Biochemist: The target is a carrier domain-containing protein from Paenibacillaceae: MGAGDVNSMVKQTLAQLLAMHADQISDQDELYENLGIDSSTVVTLLLDLELACSVEFDMEALQPEHLATVGSLAEYIRELQSAQIEREG

The starting nanobody is: EVQLVESGGGLVQAGGSLRLFCAASGFTVSDYDIAWLRQAPGKRREWVALIYDDGSTEYADSVKDRFTISRDNAKNTVSLQMNSLKPEDTAIYFCARISMDDPMLWGQGTQVTVSS

Backbone model:
Amino acid sequence: MGAGDVNSMVKQTLAQLLAMHADQISDQDELYENLGIDSSTVVTLLLDLELACSVEFDMEALQPEHLATVGSLAEYIRELQSAQIEREG
Amino acid sequence: EVQLVESGGGLVQAGGSLRLFCAASGFTVSDYDIAWLRQAPGKRREWVALIYDDGSTEYADSVKDRFTISRDNAKNTVSLQMNSLKPEDTAIYFCARISMDDPMLWGQGTQVTVSS
Repeated sequence: MGAGDVNSMVKQTLAQLLAMHADQISDQDELYENLGIDSSTVVTLLLDLELACSVEFDMEALQPEHLATVGSLAEYIRELQSAQIEREG
Repeated sequence: EVQLVESGGGLVQAGGSLRLFCAASGFTVSDYDIAWLRQAPGKRREWVALIYDDGSTEYADSVKDRFTISRDNAKNTVSLQMNSLKPEDTAIYFCARISMDDPMLWGQGTQVTVSS
């Protein structure tokens, strides 16, 4: 799964969750301040992204900066995918 | 040390009830949003119930009207009352501190098994 695919998957997942169109969402959007993500939404978002991106989040390793923006979340997912591929390869 | 510890799990017959507890150490539960999640064998984790720091609650549709989340600030615990249990409620149940500003926390989980 390529880098651009992860950003698109994050935006599509957010669009479905927030009842928005994916092209209304920018990589620079802050999850809380711009998109209004709250506690129940962030949990659902992370679980949906595990499915969509075929990753498993380690919630104890998850840091606030990973959840700051659409872009930072996408970058964290790419890091997880890379680690997962190395283990399987 | 900051941690969450779940308890109250066990084996129960379908139609029965259980009450789960989540004990917090190192932080005050009423300052955070606290959630219960569950994971059945071979399935993905799903959220079940959430209590916000202001005391308001939300539930997954699959457990609405059967489960009740509540908070006991004096004991620094959150509990999940589970009524009318079904075999599909069989899972490991986890409590979690949810935050966009602080690291999230997860407990080790407590097993709930509902037999038919």

Structural biologist: Nothing here is measured; the structures and the outcomes are all computed predictions.

Biochemist: Numbering sequentially along each chain, the first trial changes the binder's Asp33 to Glu, Leu50 to Phe, Asp101 to Thr and Asp102 to Trp. What happens?

Structural biologist: The modelled interface deteriorates. In the parent, Asp33 hydrogen-bonds to target Ser39, and Leu50 rests against target Ser39 and Ser40. The variant cannot be placed reliably, so no single edit can be blamed.

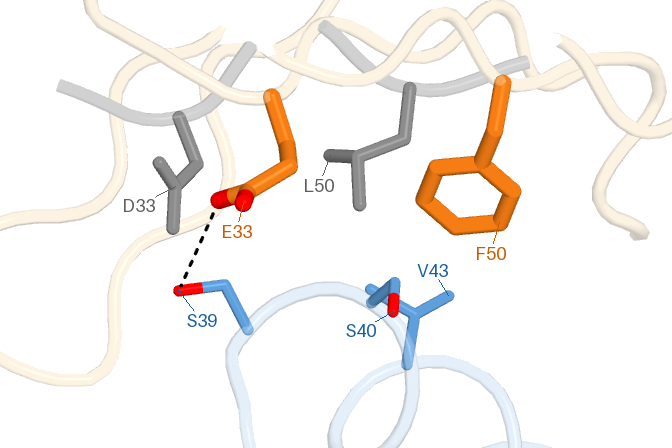
Leu50 to Phe and Asp33 to Glu, with old side chains gray, new ones orange, and target Ser39, Ser40 and Val43 blue. Each close-up shows one of several predicted models, with close polar atoms joined by dashes; the text counts only contacts that most of the models share.

Biochemist: What about Ser99 to Asp with Asp102 to Tyr, in CDR3?

Structural biologist: A predicted loss. Position 99 gives up its slight touch on target Leu67, and Tyr102 only grazes target Pro64, as Asp did. Binder Met100 trades target Leu31 for Tyr32, but the contacts offer no clear cause.

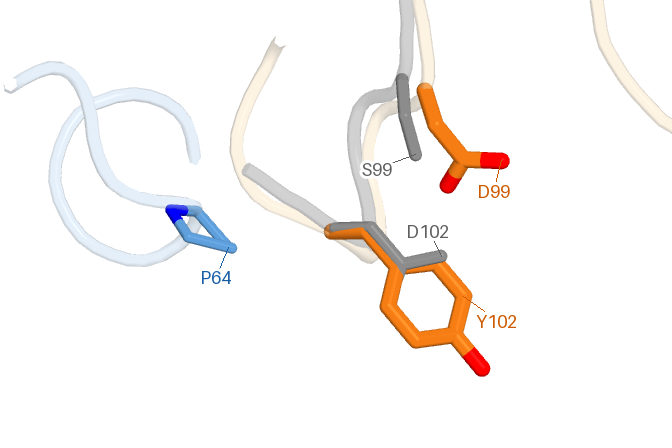
Asp102 to Tyr and Ser99 to Asp, with target Pro64.

Biochemist: And Ser99 to Ile alone?

Structural biologist: The predicted effect is negative. Ile99 finds no stable partner, and neighbouring Met100 loses target Leu31, Val42 and Leu67. In this parent, the bulkier residue may shift the loop off that hydrophobic patch.

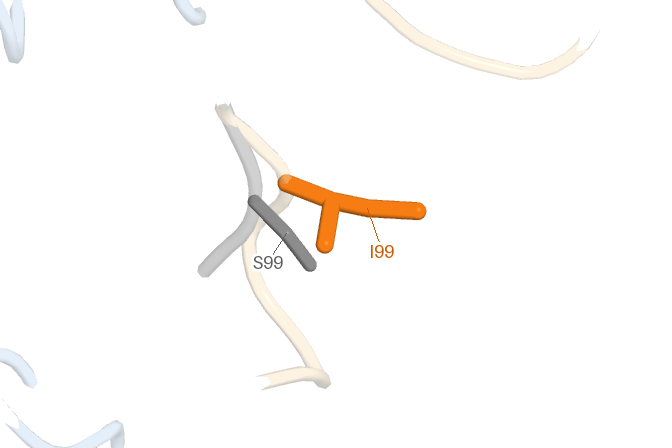
Ser99 to Ile, with no target residue near enough to draw.

Biochemist: Asp33 to Glu in CDR1, with Tyr52 to Arg in CDR2?

Structural biologist: The modelled interface holds about level, and the parent stays. Glu33 keeps the hydrogen bond to target Ser39. Binder positions 52 and 58 lose theirs to target Ser40, suggesting those bonds are dispensable.

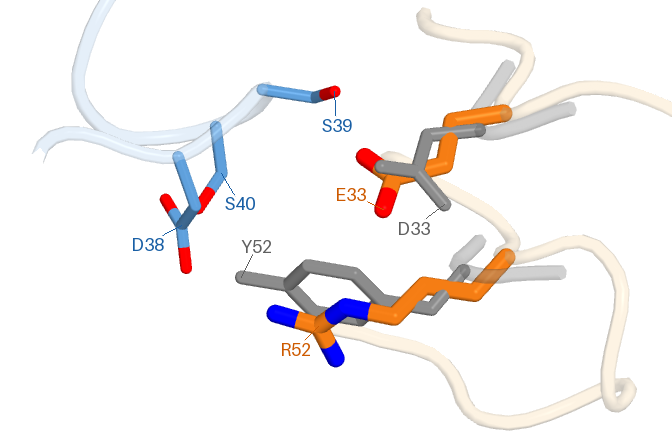
Asp33 to Glu and Tyr52 to Arg, with target Asp38, Ser39 and Ser40.

Biochemist: How do Glu58 to Asp and Asp101 to Glu fare?

Structural biologist: The predicted effect is neutral. The shorter Asp58 in CDR2 no longer reaches target Ser40, at no evident cost, and position 101 still just brushes target Pro64.

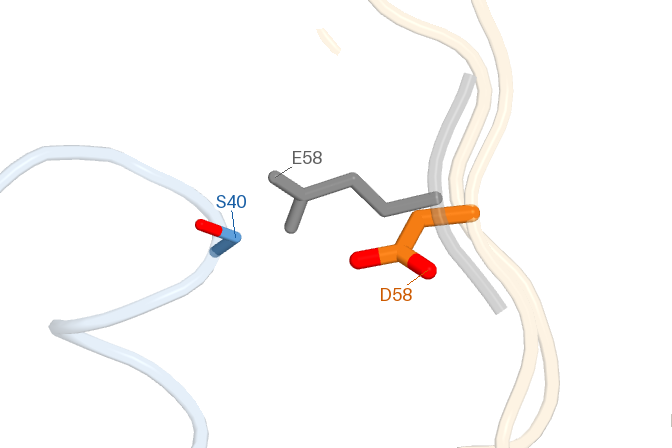
Glu58 to Asp, with target Ser40.

Biochemist: Ile98 to Thr, in CDR3?

Structural biologist: This brings a predicted loss. Thr still lies against target Ser39 and Val43 and adds a hydrogen bond to Ser39, while binder Glu58 and Met100 lose target Ser40 and Leu31 respectively. Target Val43 probably favors the larger, nonpolar Ile.

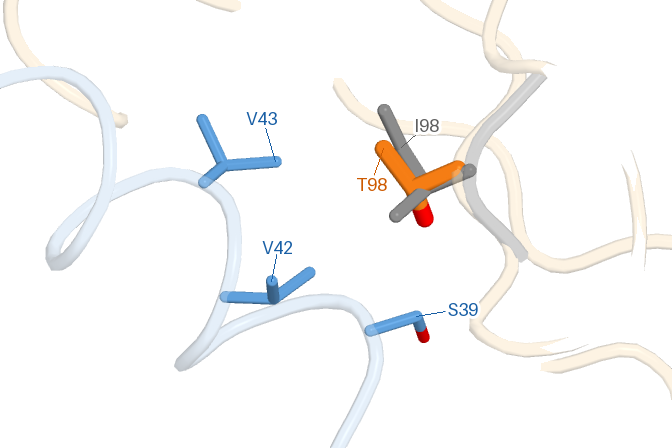
Ile98 to Thr, with target Ser39, Val42 and Val43.

Biochemist: What of Val29 to Ala, Ile34 to Thr, Met100 to Arg and Asp101 to Thr together?

Structural biologist: There is no clear predicted change. Arg100 exchanges methionine's hydrophobic contacts for packing against target Tyr32 and a salt bridge to target Glu33. Neither CDR1 position engages the target, and Thr101 remains peripheral.

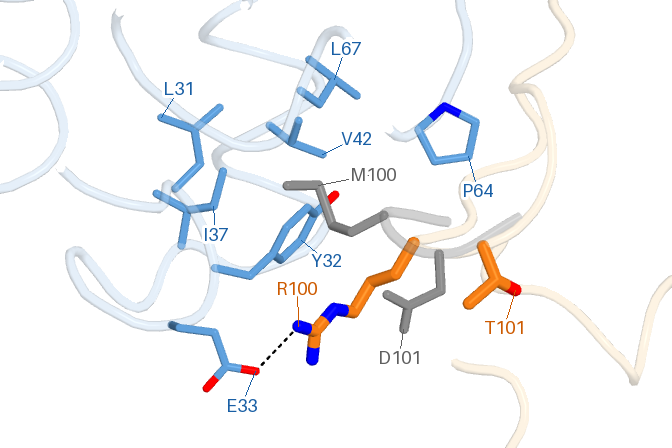
Met100 to Arg and Asp101 to Thr, with target residues including Leu31, Tyr32, Glu33 and Pro64.

Biochemist: Leu50 to Glu with Asp101 to Glu?

Structural biologist: The modelled interface fares about the same. Glu50 gains a hydrogen bond to target Ser39, while it and binder Glu58 lose contact with target Ser40. A serine hydroxyl can partner a carboxylate, which may explain the tolerance.

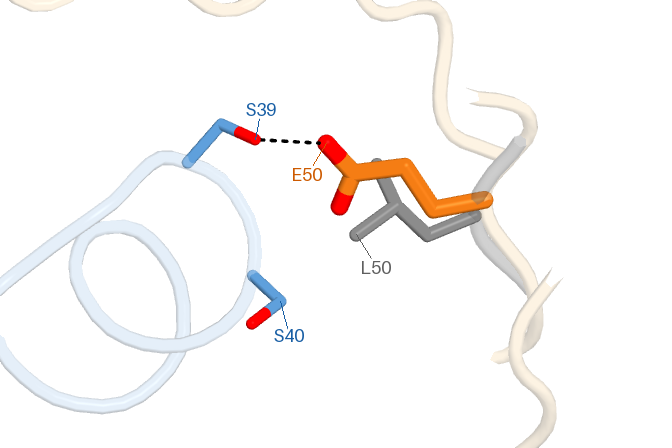
Leu50 to Glu, with target Ser39 and Ser40.

Biochemist: Met104 to Ile, further along CDR3?

Structural biologist: The predicted effect is negative. Met104 nestles against target Val42 and Leu62, whereas the variant has no dependable placement. Ile is also hydrophobic, so its shorter, branched shape may be the problem.

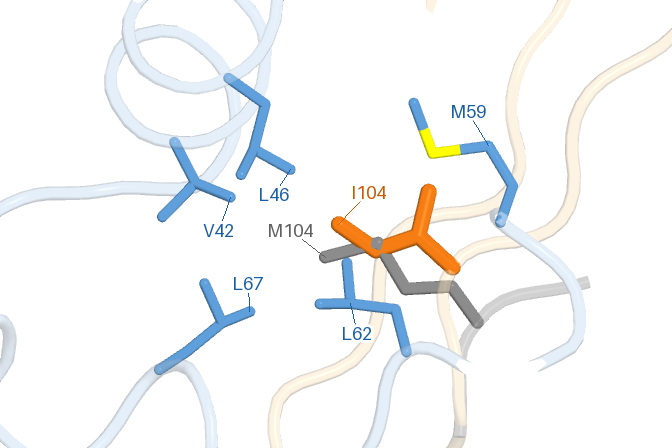
Met104 to Ile, with target Val42, Leu46, Met59, Leu62 and Leu67.

Biochemist: What about Met100 to Arg with Asp102 to Ile?

Structural biologist: The modelled interface improves, and this becomes the parent. Arg100 again meets target Tyr32 and Glu33, Ile102 only skims target Pro64, and binder Trp47 gains contact with target Ser40. Shedding negative charge may suit this acidic target, but neither edit is isolated, and Arg100 also appears in a neutral combination.

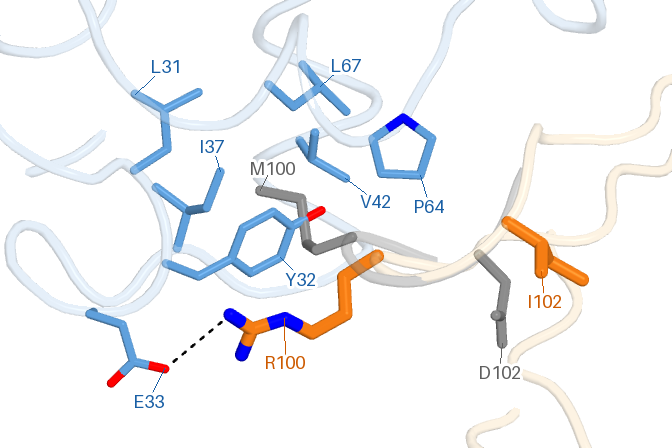
Met100 to Arg and Asp102 to Ile, with target residues including Tyr32, Glu33 and Pro64.

Biochemist: And Met104 to Phe?

Structural biologist: A predicted gain, and it is carried forward. In this parent Met104 contacts target Val42 and Leu46; Phe contacts Leu46 and Leu67. A broad, rigid ring plausibly fills this hydrophobic surface better.

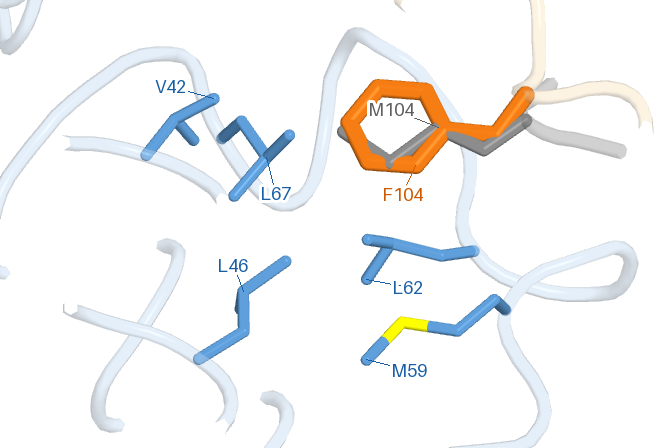
Met104 to Phe, with target Val42, Leu46, Met59, Leu62 and Leu67.

Biochemist: Asp101 to Thr with Phe104 to Ile?

Structural biologist: The modelled interface deteriorates sharply. Ile104 makes only glancing contact with target Leu46, Met59, Glu60 and Leu62. In the binder's framework, Arg45 loses its salt bridge to target Glu50, and Trp106 its backbone hydrogen bond to target Glu60. Thr101 stays marginal, so Ile104, already unfavorable alone, is the likelier cause.

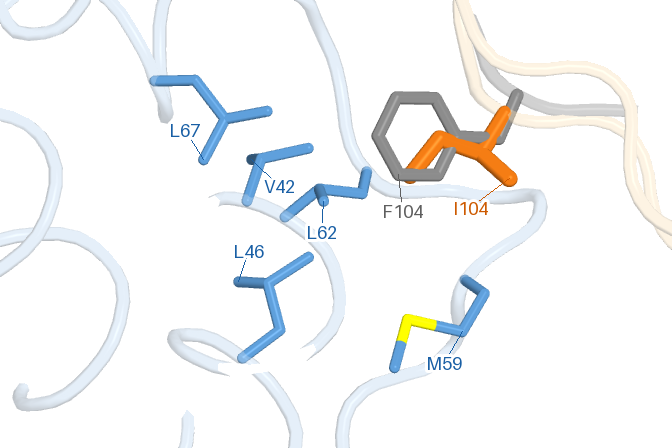
Phe104 to Ile, with target Val42, Leu46, Met59, Leu62 and Leu67.

Biochemist: What happens with Asp101 to Arg, Ile102 to Pro, Pro103 to Val and Phe104 to Leu?

Structural biologist: A large predicted loss. The parent sets Pro103 against target Pro64 and Phe104 against target Leu46 and Leu67, but the variant's position is too uncertain to read. Moving a proline and removing the aromatic ring could disturb both loop shape and packing.

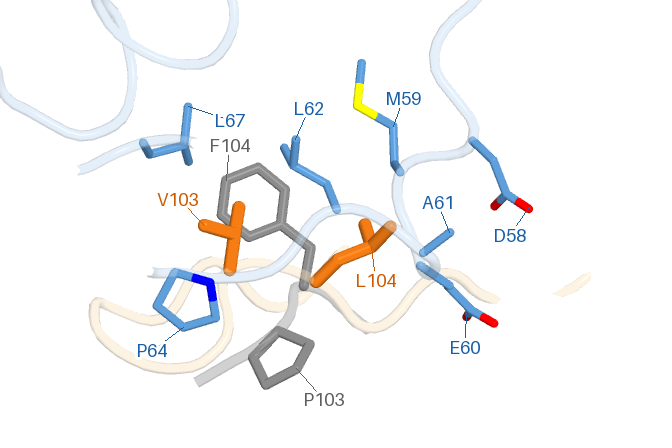
Phe104 to Leu and Pro103 to Val, laid onto the parent's pose, with target residues including Met59, Leu62, Pro64 and Leu67.

Biochemist: And Thr57 to Leu, Ser99 to Ile, Ile102 to Lys and Leu105 to Val?

Structural biologist: The predicted effect is positive, giving a new parent. Where Ser99 only brushes target Tyr32, Ile99 makes a backbone hydrogen bond to it and sits against target Leu62, Gln63, Pro64 and Leu67. The other edited residues make little or no contact. Binder Arg44 gains target Leu47, Phe104 shifts from target Leu67 to Leu62, and the salt bridges to target Glu33 and Glu50 disappear. Ile99 looks central, but alone in the starting design it gives a loss, so any benefit probably depends on its neighbours.

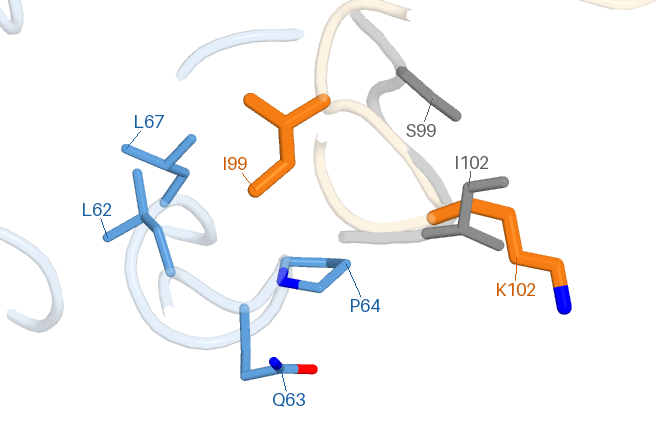
Ser99 to Ile and Ile102 to Lys, with target Leu62, Gln63, Pro64 and Leu67.

Biochemist: Tyr52 to Met, Glu58 to Val, Ile99 to Leu and Lys102 to Met?

Structural biologist: The predicted effect is strongly negative. In the parent, Tyr52 leans on target Asp38, while Glu58 bonds to target Ser40 despite lying near Asp38's like charge. Both change along with the well-packed Ile99, and no trustworthy arrangement emerges to show which matters.

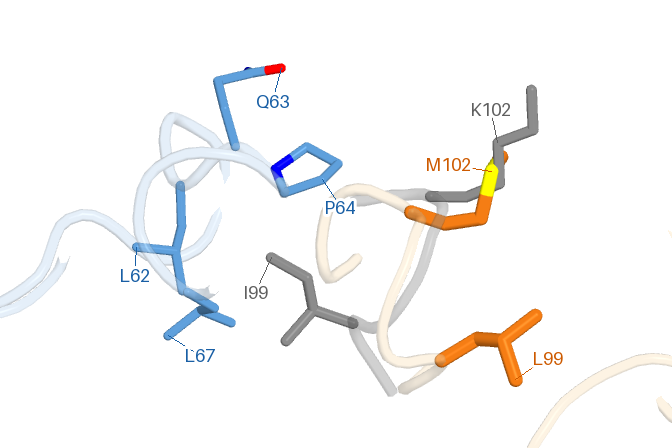
Ile99 to Leu and Lys102 to Met, with target Leu62, Gln63, Pro64 and Leu67.

Biochemist: Asp101 to Thr by itself?

Structural biologist: The predicted effect is neutral, so the parent stays. Either residue merely grazes target Pro64, and a new salt bridge from binder Arg44 to target Asp48 brings no clear benefit. This supports blaming Ile104 for the earlier paired loss.

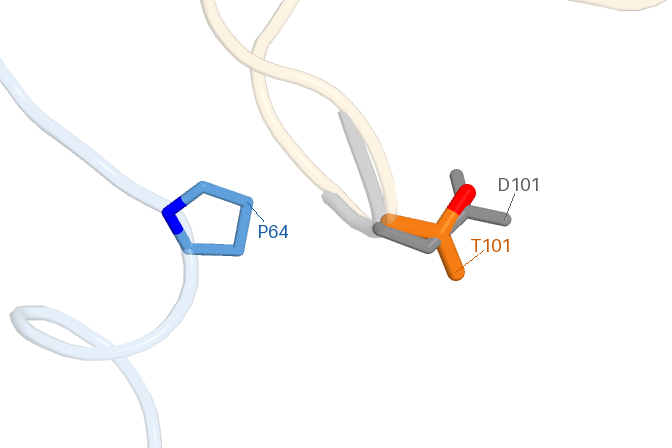
Asp101 to Thr, with target Pro64.

Biochemist: Which design comes out best?

Structural biologist: The one carrying Thr57 to Leu, Ser99 to Ile, Met100 to Arg, Asp102 to Lys, Met104 to Phe and Leu105 to Val. It shows a large predicted gain over the start, with moderate confidence in the modelled interface: EVQLVESGGGLVQAGGSLRLFCAASGFTVSDYDIAWLRQAPGKRREWVALIYDDGSLEYADSVKDRFTISRDNAKNTVSLQMNSLKPEDTAIYFCARIIRDKPFVWGQGTQVTVSS

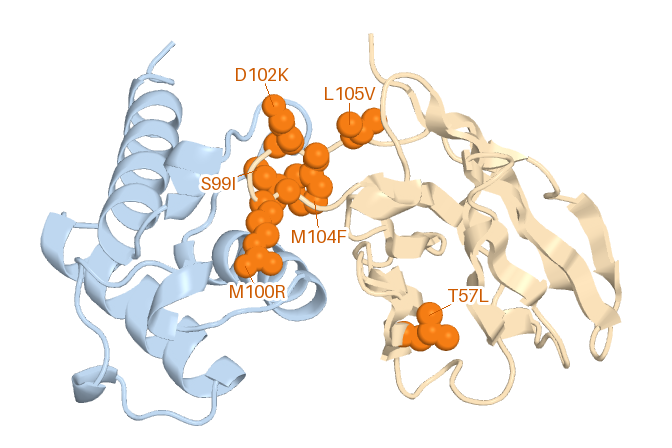
The final complex, with the target pale blue, the binder pale orange and side chains that differ from the start as orange spheres.

Biochemist: So what does this target want from a binder?

Structural biologist: The predictions favor well-fitted hydrophobic side chains in CDR3: Ile98 against target Val43, Pro103 against target Pro64, and Phe104 against target Leu46, Met59 and Leu62. In the final loop, they also favor Ile99 against target Leu62, Pro64 and Leu67, with Arg100 beside target Tyr32. Framework Arg44, Trp47 and Trp106 extend the interface, and an acidic residue at binder position 33 hydrogen-bonds to target Ser39.

Binder positions 101 and 102 are peripheral, and individual salt bridges or hydrogen bonds to target Ser40 seem to matter less than packing. The predictions argue against Thr at 98, Ile at 104, and assuming that an edit such as Ser99 to Ile behaves alike in every loop.